Scientist: The site on this MerR family DNA-binding transcriptional regulator from Actinomycetes mixes leucines and tyrosines with charged side chains and polar loops. How can a 90-residue minibinder cover the greasy parts while satisfying the polar groups between them?

The target sequence is: MQIKELSERTAVSARLLRYYEEQGLIRPRRESNGYRSYDESLVERVNRIRQLLDAGLTTKMIKDVLPCLAEPADGIHFENPEPGFLATLTEERDRMTERIEALTKNRDALTEYLDGLQYFRAGGTPAEDAS

The starting binder is: GKEEVKEFFKEILKEFKEKFKDYATEEALNMLEFLMNNDDDYFEEDNEAILKIMKNNVKDPNDEEAKELIEEFKEFLEFKKEIYKELKKQ

Predicted starting complex, target first:
């Protein structure tokens, strides 16, 4: 795809996507005619950059983590991290776990409500008395 | 006009960069340079990501002066948003 389509699909301006490219967070493929093209996988990568920014990661940390969050196409490159990098990344992993658990509870509660509603619409009676 | 407004914002960013440079990582300074040189079209949707990039790329996130500077930068983004909003009405 071209940068305009990537911009539309991610809700990130073409200007900011070029900034991400300059910082090494995304890398377009060069076509035989020399033009940039952007793989479908970059939609997910841009959305992950947004998530990691929301988590408070520095641009350097994001660059280090992105290869781990997809599949290791070119292997994971380890460098000496900034002080506190492991603690920050661990805290964010733990926050993500908590959010997943909370969302799971909410999804399960909504599922139970929808099941009850569908039963009621089919002529069922709620567990409590309706007189 | 628009060119005068863009130059005005560039001068504000230049002054801000000088105040912020001792508190910022290289990545935050790169974002400021990018904004000064690539502000041809305004995109309000960028502001959330730009603010997070700036906020996340401070040397000491507990430094009170750095926190005040980030708040000043946030106010600048809101001011720029309002100016472009008024320009669209014309």
């Amino acid at each position: 795809m071209q940068i305009k389509e990537l911009s539309e699909r991610t809700a990130v301006s073409a200007r900011l996507l070029r900034y991400y490219e300059e910082q090494g967070l995304i890398r377009p493929r060069r076509e035989s005619n020399g033009y940039r093209s952007y793989d479908e996988s970059l939609v997910e990568r841009v959305n992950r950059i947004r998530q990691l920014l929301d988590a408070g990661l520095t641009t350097k940390m994001i660059k280090d983590v992105l290869p781990c969050l997809a599949e290791p196409a070119d292997g994971i490159h380890f460098e000496n991290p900034e002080p506190g990098f492991l603690a920050t990344l661990t805290e964010e992993r733990d926050r993500m776990t908590e959010r997943i658990e909370a969302l799971t509870k909410n999804r399960d509660a909504l599922t139970e409500y929808l099941d009850g509603l569908q039963y009621f619409r089919a002529g069922g009676t709620p567990a409590e008395d309706a007189s | 006009g628009k060119e005068e407004v863009k130059e005005f914002f560039k001068e504000i960013l230049k002054e801000f960069k000088e105040k912020f440079k001792d508190y910022a990582t290289e990545e935050a300074l790169n974002m400021l340079e990018f904004l000064m040189n690539n502000d041809d079209d305004y995109f309000e949707e960028d502001n959330e990501a730009i603010l997070k990039i700036m906020k996340n790329n401070v040397k000491d996130p507990n430094d009170e002066e750095a926190k005040e500077l980030i708040e000043e930068f946030k106010e600048f983004l809101e001011f720029k948003k309002e100016i472009y909003k008024e320009l669209k009405k014309q």

Colleague: All the structures and outcomes here are model predictions, and none comes from an experiment. At the start, the binder's helix 2 lies against target Tyr19 and Thr59, while helix 3 runs from target Ser13 to the Gly56 to Thr59 loop. Each round alters the binder and is compared with the current lead, initially the starting design.

Scientist: What happens with Ile53 to Asn, in helix 3?

Colleague: Computed binding goes down sharply. Binder Ile53 rests against target Leu53, whereas the variant has no reliable docked arrangement. A polar amide is probably a poor substitute for hydrocarbon beside that leucine.

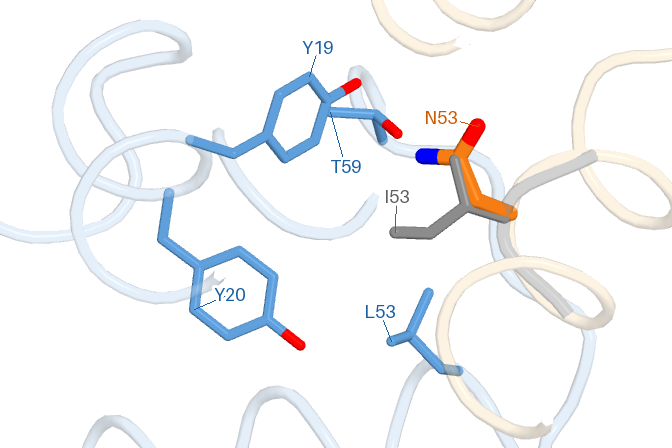
Ile53 to Asn, overlaid on the earlier pose near target Tyr19, Tyr20, Leu53 and Thr59, with the old side chain gray, the new one orange and target residues blue. Dashes in these pictures mark polar contacts in a single prediction; the text follows the consensus of the predictions, so the two can differ.

Scientist: And Asp39 to Glu together with Asp46 to Arg?

Colleague: The predicted effect is strongly negative, and the binder's placement becomes uncertain. Loop residue Asp39 only grazes target Arg15, but Asp46 in helix 3 forms a salt bridge with it, hydrogen bonds to target Ser13 and touches target Leu16. Reversing that charge is the likelier culprit, though the pair isn't separated.

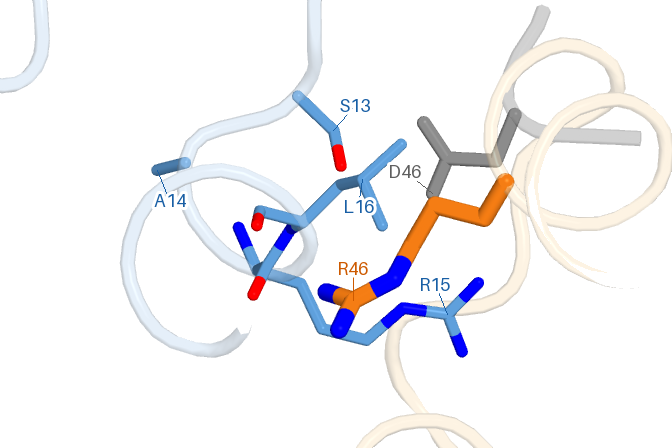
Asp46 to Arg, overlaid on the earlier pose near target Ser13, Arg15 and Leu16.

Scientist: How about Ile50 to Lys with Asn56 to Asp, both in helix 3?

Colleague: Computed binding falls a long way, with no dependable pose. Ile50 sits just within reach of target Arg15, which could repel a lysine. Asn56 hydrogen bonds to the backbone of target Leu53 and Leu57, and aspartate lacks its donor group. Either replacement could be responsible.

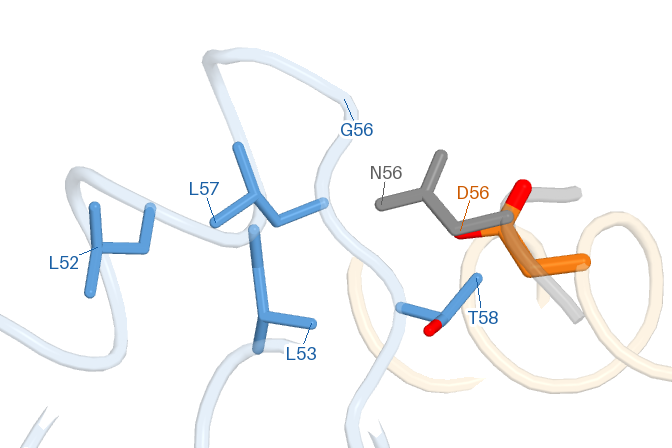
Asn56 to Asp beside target Leu53, Gly56, Leu57 and Thr58.

Scientist: What about Glu48 to Asp and Ala49 to Ile, in the same helix?

Colleague: Computed binding goes up, and this becomes the current lead. Glu48 has no lasting contact, whereas Asp48 forms a salt bridge with target Arg50, despite lying near the like charge of target Asp54. Ala49 only brushes the target, while Ile49 nestles against its Val12, Leu16 and Arg50. Charge pairing and fuller packing may both help, although binder Lys52 also comes near that arginine.

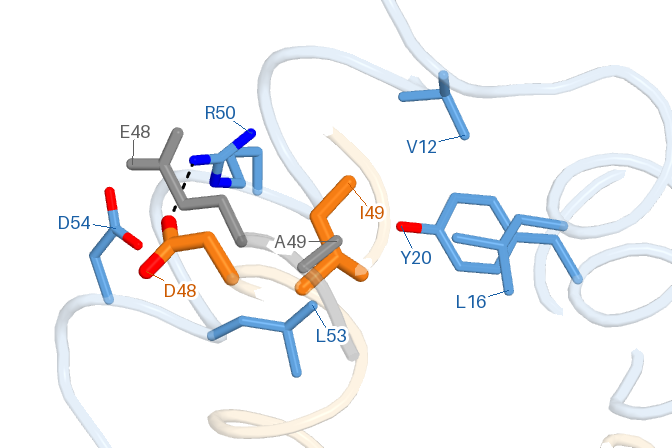
Ala49 to Ile and Glu48 to Asp among target Val12, Leu16, Arg50 and Asp54.

Scientist: What does Ile70 to Leu do in helix 4?

Colleague: Its predicted effect is positive, so Leu70 is carried forward. Neither side chain keeps contact with the target. Elsewhere, binder Glu27 gains hydrogen bonds to the side chain of target Thr59 and the backbone of Thr59 and Lys60, while binder Asn57 loses its bonds to Thr59. Altered packing within the binder might be the link, but the contacts don't establish that.

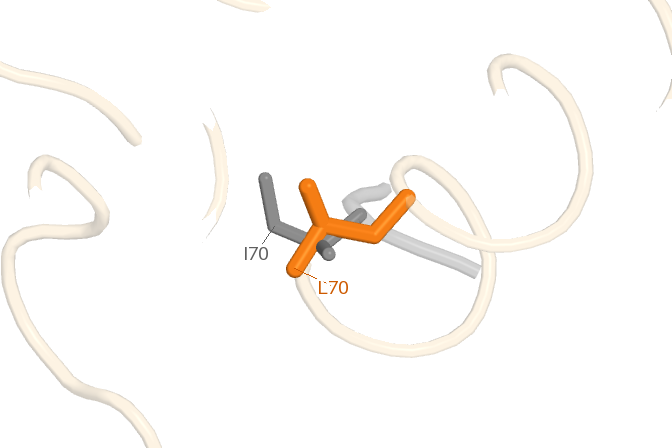
Ile70 to Leu, with no target residue close enough to draw.

Scientist: And Asn38 to Phe, in the loop after helix 2?

Colleague: That brings a large drop in computed binding. The residue keeps its backbone hydrogen bond to target Arg15 but no longer packs against it, and binder Ile53 loses a contact with target Tyr19. The ring may fit poorly where the small amide sits.

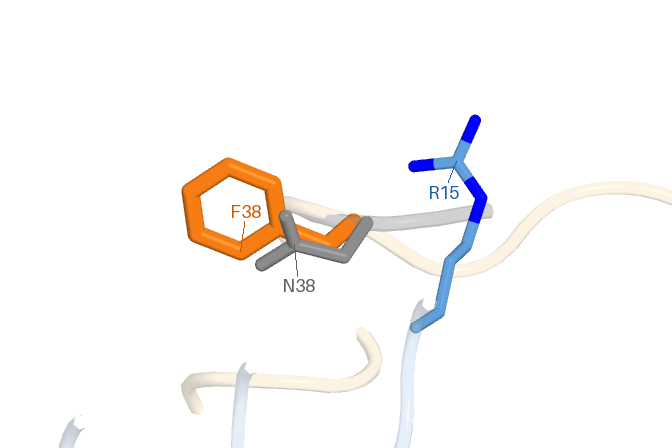
Asn38 to Phe beside target Arg15.

Scientist: How does Phe43 to Asp fare, further along that loop?

Colleague: Computed binding is essentially unchanged, and the current lead keeps Phe43. Both residues touch target Ser13, so the ring seems dispensable. Binder Asp41 now meets target Arg15, and Glu27 gives up its hydrogen bonds as Asn57 regains those to target Thr59, which may compensate.

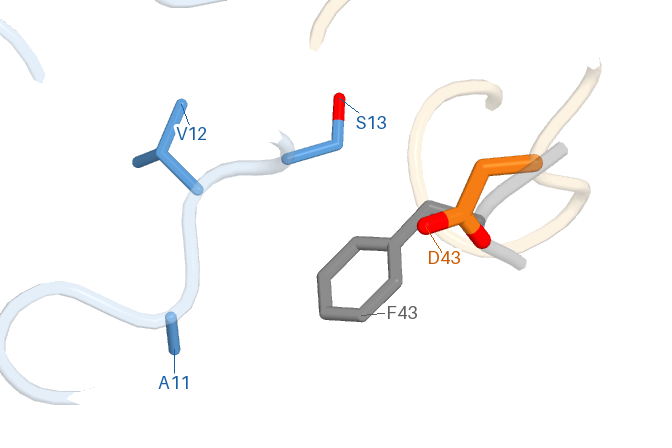
Phe43 to Asp near target Ala11, Val12 and Ser13.

Scientist: What of the nearby Asp41 to Asn?

Colleague: The predicted effect is negative. Asp41 makes a glancing contact with target Arg15 that asparagine doesn't maintain, and binder Ile53 slips off target Tyr19. Charges attract over a distance, so even a peripheral acid could matter.

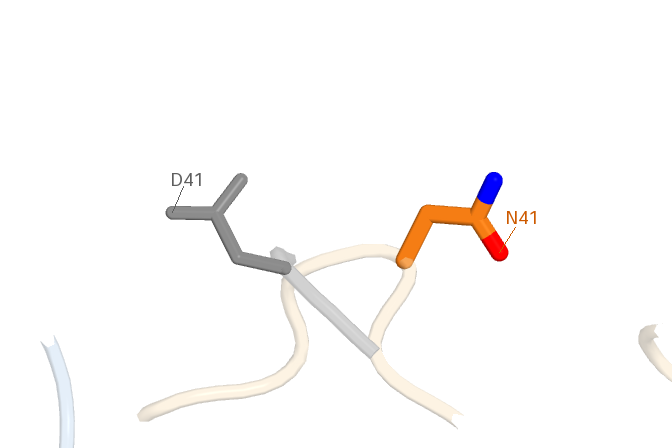
Asp41 to Asn, with the old binder overlaid on the new pose and no target residue close enough to draw.

Scientist: What happens with Glu27 to Gln, in helix 2?

Colleague: Computed binding goes down steeply. Glutamine still touches target Thr59 but loses the hydrogen bonds to it and to the target's Lys60 backbone. A carboxylate accepts through both oxygens, which probably suits backbone NH groups and a hydroxyl better than a neutral amide does.

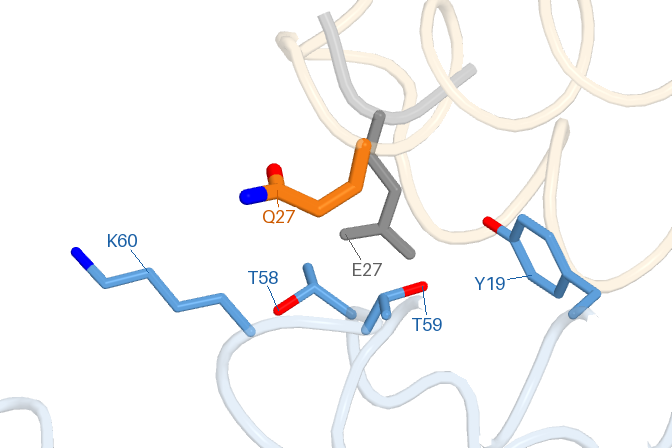
Glu27 to Gln near target Thr58, Thr59 and Lys60.

Scientist: And Asn56 to Ile?

Colleague: Here the predicted effect is large and negative. Isoleucine lies against target Gly56, Leu57 and Thr58, as asparagine does, and adds Leu53. But it cannot hydrogen bond to their backbone, and binder Ile49 and Ile53 also lose contacts. Extra hydrophobic surface apparently can't pay for leaving backbone groups without partners.

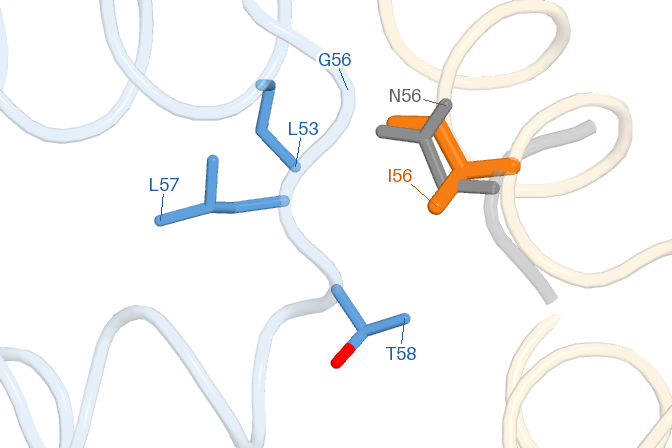
Asn56 to Ile against target Leu53, Gly56, Leu57 and Thr58.

Scientist: What does Ile49 to Glu give?

Colleague: Computed binding goes down. Glutamate forms a salt bridge with target Arg50 and still touches Leu16, but leaves Val12. Binder Glu27 also loses its bonds to target Thr59 and Lys60, as new ones appear at target Tyr19 and Gln23. The charge pair may not repay the cost of stripping water from an acid in a greasy spot.

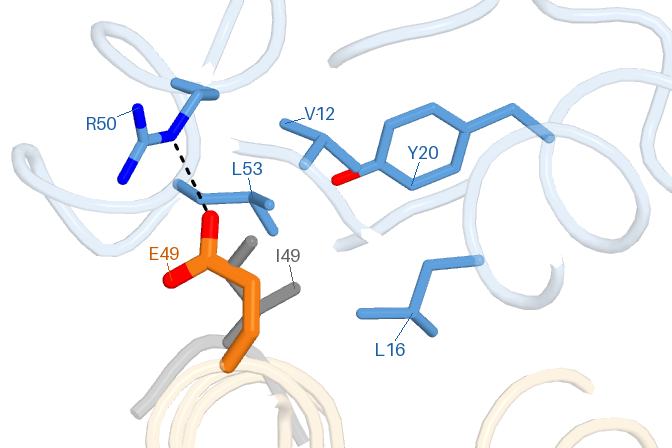
Ile49 to Glu among target Val12, Leu16, Tyr20 and Arg50.

Scientist: And Ile49 to Phe?

Colleague: The loss in computed binding is large. Phenylalanine reaches the same target residues, Val12, Leu16 and Arg50, so its contacts alone don't explain this. Binder Asn56 loses touch with target Thr58, hinting that the bulky ring displaces the helix.

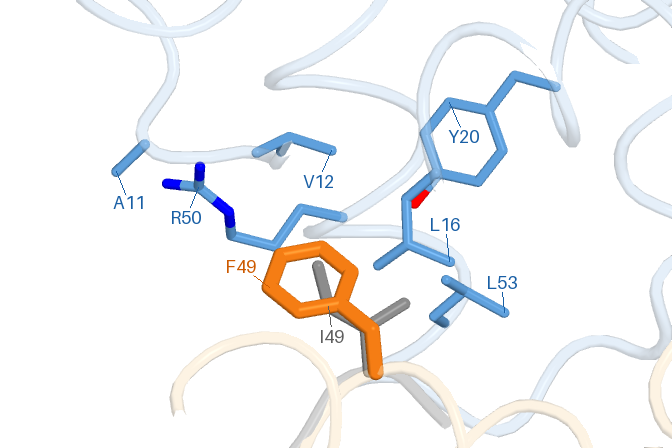
Ile49 to Phe among target Val12, Leu16, Tyr20, Arg50 and Leu53.

Scientist: How about Asp48 to Asn?

Colleague: It has a negative predicted effect. The salt bridge with target Arg50 disappears, as does the unfavorable closeness to target Asp54. Since the side chains are nearly the same size, the attraction seems to outweigh the repulsion.

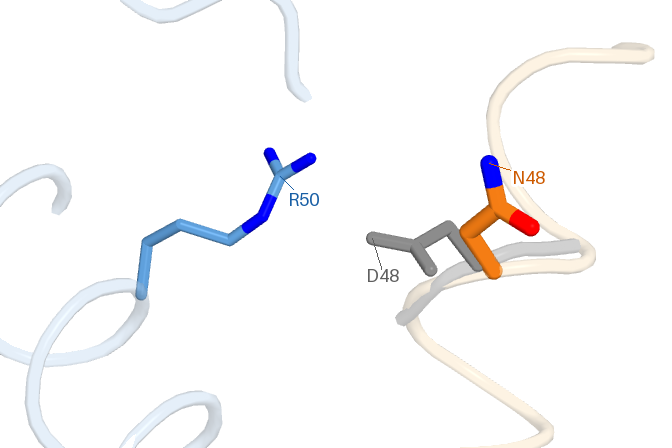
Asp48 to Asn beside target Arg50.

Scientist: What comes of Glu27 to His?

Colleague: Computed binding drops heavily. Like glutamine, histidine touches target Thr59 without making glutamate's hydrogen bonds. Binder Ile49 also parts from target Arg50, and Asn56 from target Thr58. Both results suggest that this position needs a carboxylate.

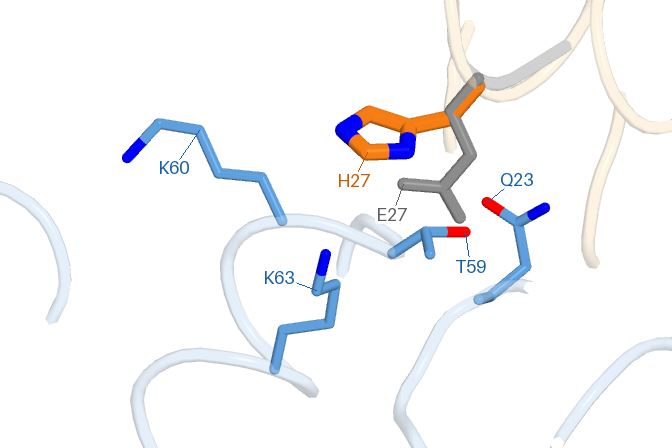
Glu27 to His, with the old binder overlaid on the new pose, near target Gln23, Thr59 and Lys60.

Scientist: And Met31 to Phe, also in helix 2?

Colleague: The predicted effect is positive, making this the current lead. Methionine contacts target Tyr19, while phenylalanine spans both Tyr19 and Leu16. Binder Asp46 also gains a hydrogen bond to the target's Ser13 backbone. The broad, rigid ring probably covers this hydrophobic patch more fully.

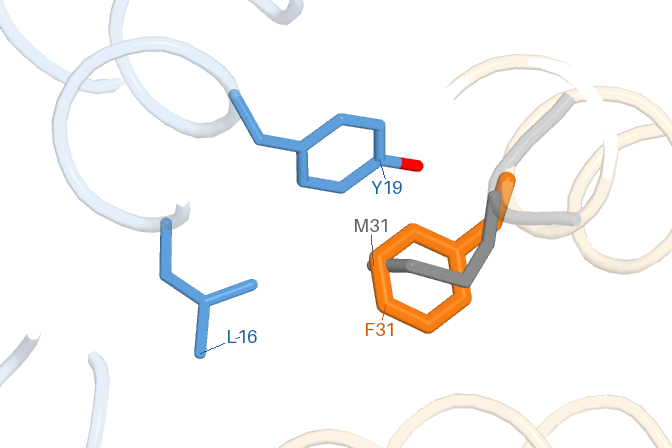
Met31 to Phe against target Leu16 and Tyr19.

Scientist: What about Phe34 to Glu, one turn along?

Colleague: Computed binding declines. Phe34 lies across target Arg15, Tyr19 and Glu22. Glutamate keeps only the tyrosine contact and brings its charge close to Glu22, so lost coverage and repulsion probably both contribute.

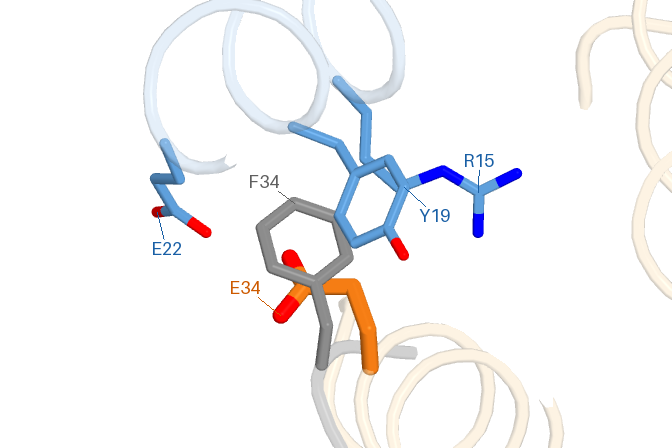
Phe34 to Glu near target Arg15, Tyr19 and Glu22.

Scientist: How does Asp39 to Val turn out?

Colleague: Its predicted effect is negative. The faint contact with target Arg15 vanishes, and binder Asp48 loses its salt bridge to target Arg50, although some like-charge encounters ease. Removing an acid from this loop may weaken its attraction to Arg15.

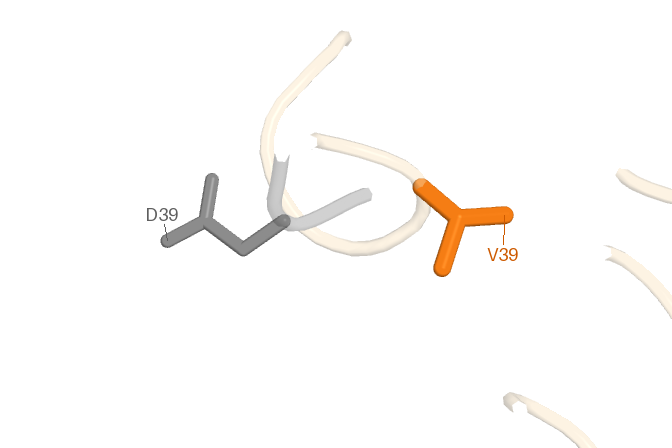
Asp39 to Val, with the old binder overlaid on the new pose and no target residue close enough to draw.

Scientist: And Asp39 to Val combined with Asn47 to Ala, in helix 3?

Colleague: Computed binding again goes down relative to the current lead. Val39 makes no sustained contact, and neither does either residue at position 47. Binder Asn38 gains a hydrogen bond to target Arg15, while Phe43 leaves target Ser13. The valine is unfavorable by itself, and alanine doesn't rescue it.

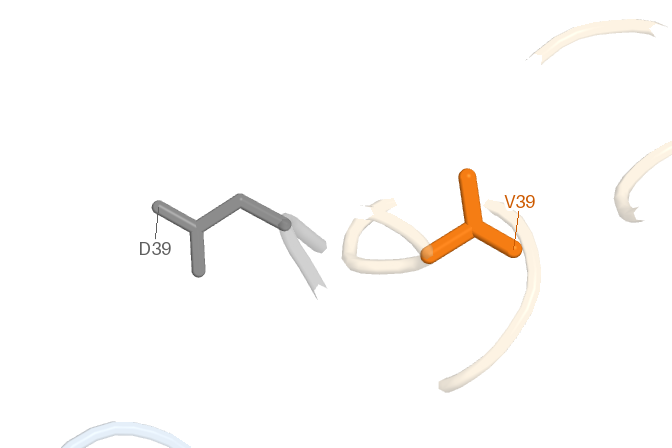
Asp39 to Val from the paired replacement, with the old binder overlaid on the new pose and no target residue close enough to draw.

Scientist: What happens with Asp46 to Ser plus Asn56 to Phe?

Colleague: The predicted effect is strongly negative, and no trustworthy pose emerges. Serine cannot reproduce Asp46's salt bridge with target Arg15, and phenylalanine cannot supply Asn56's hydrogen bonds to the target backbone. Both ends of helix 3 probably lose their hold, but the blame can't be divided.

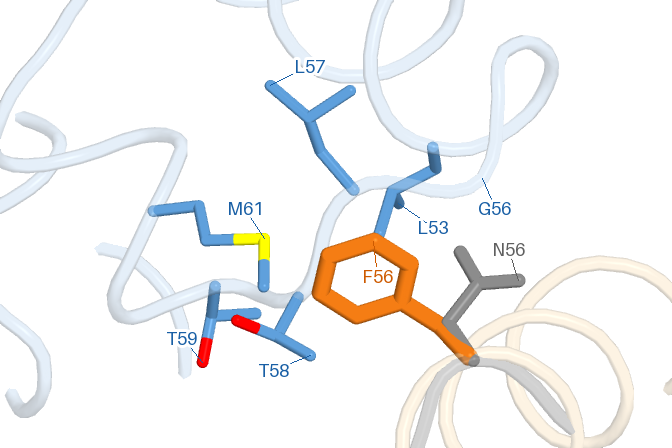
Asn56 to Phe, overlaid on the earlier pose near target Leu53, Gly56, Leu57 and Thr58.

Scientist: Which design comes out best overall?

Colleague: The one carrying Met31 to Phe, Glu48 to Asp, Ala49 to Ile and Ile70 to Leu. Its computed binding is far above the starting design's, and its interface is predicted with confidence.

Its sequence is: GKEEVKEFFKEILKEFKEKFKDYATEEALNFLEFLMNNDDDYFEEDNDIILKIMKNNVKDPNDEEAKELLEEFKEFLEFKKEIYKELKKQ

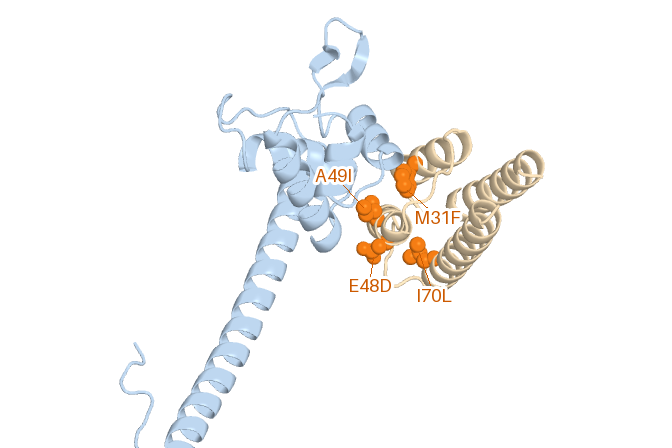
The final complex, with the target pale blue, the binder pale orange and the side chains that differ from the start as orange spheres.

Scientist: So what does this target want from a binder?

Colleague: The predictions favor a hydrophobic center of well-fitted side chains. Binder Phe31 and Phe34 cover target Tyr19 and its neighbors, Ile49 fits against target Val12 and Leu16, and Ile53 meets target Leu53. Around them, the predictions favor acids: Glu27 at target Thr59 and Lys60, Asp48 at target Arg50, and Asp46 at target Ser13 and Arg15, though Asp46 is only changed in pairs. Binder Asn56 supplies an amide for the backbone of target Leu53 and Leu57. Away from the interface, Leu70 is preferred, while position 43 tolerates either a ring or an acid.

The predictions weigh against polar or charged replacements at binder positions 34, 49 and 53, phenylalanine at 38 or 49, and a hydrophobic side chain at 56. They also discourage neutralizing Glu27, Asp48 or the loop acids Asp39 and Asp41, even though those loop residues hardly reach the target.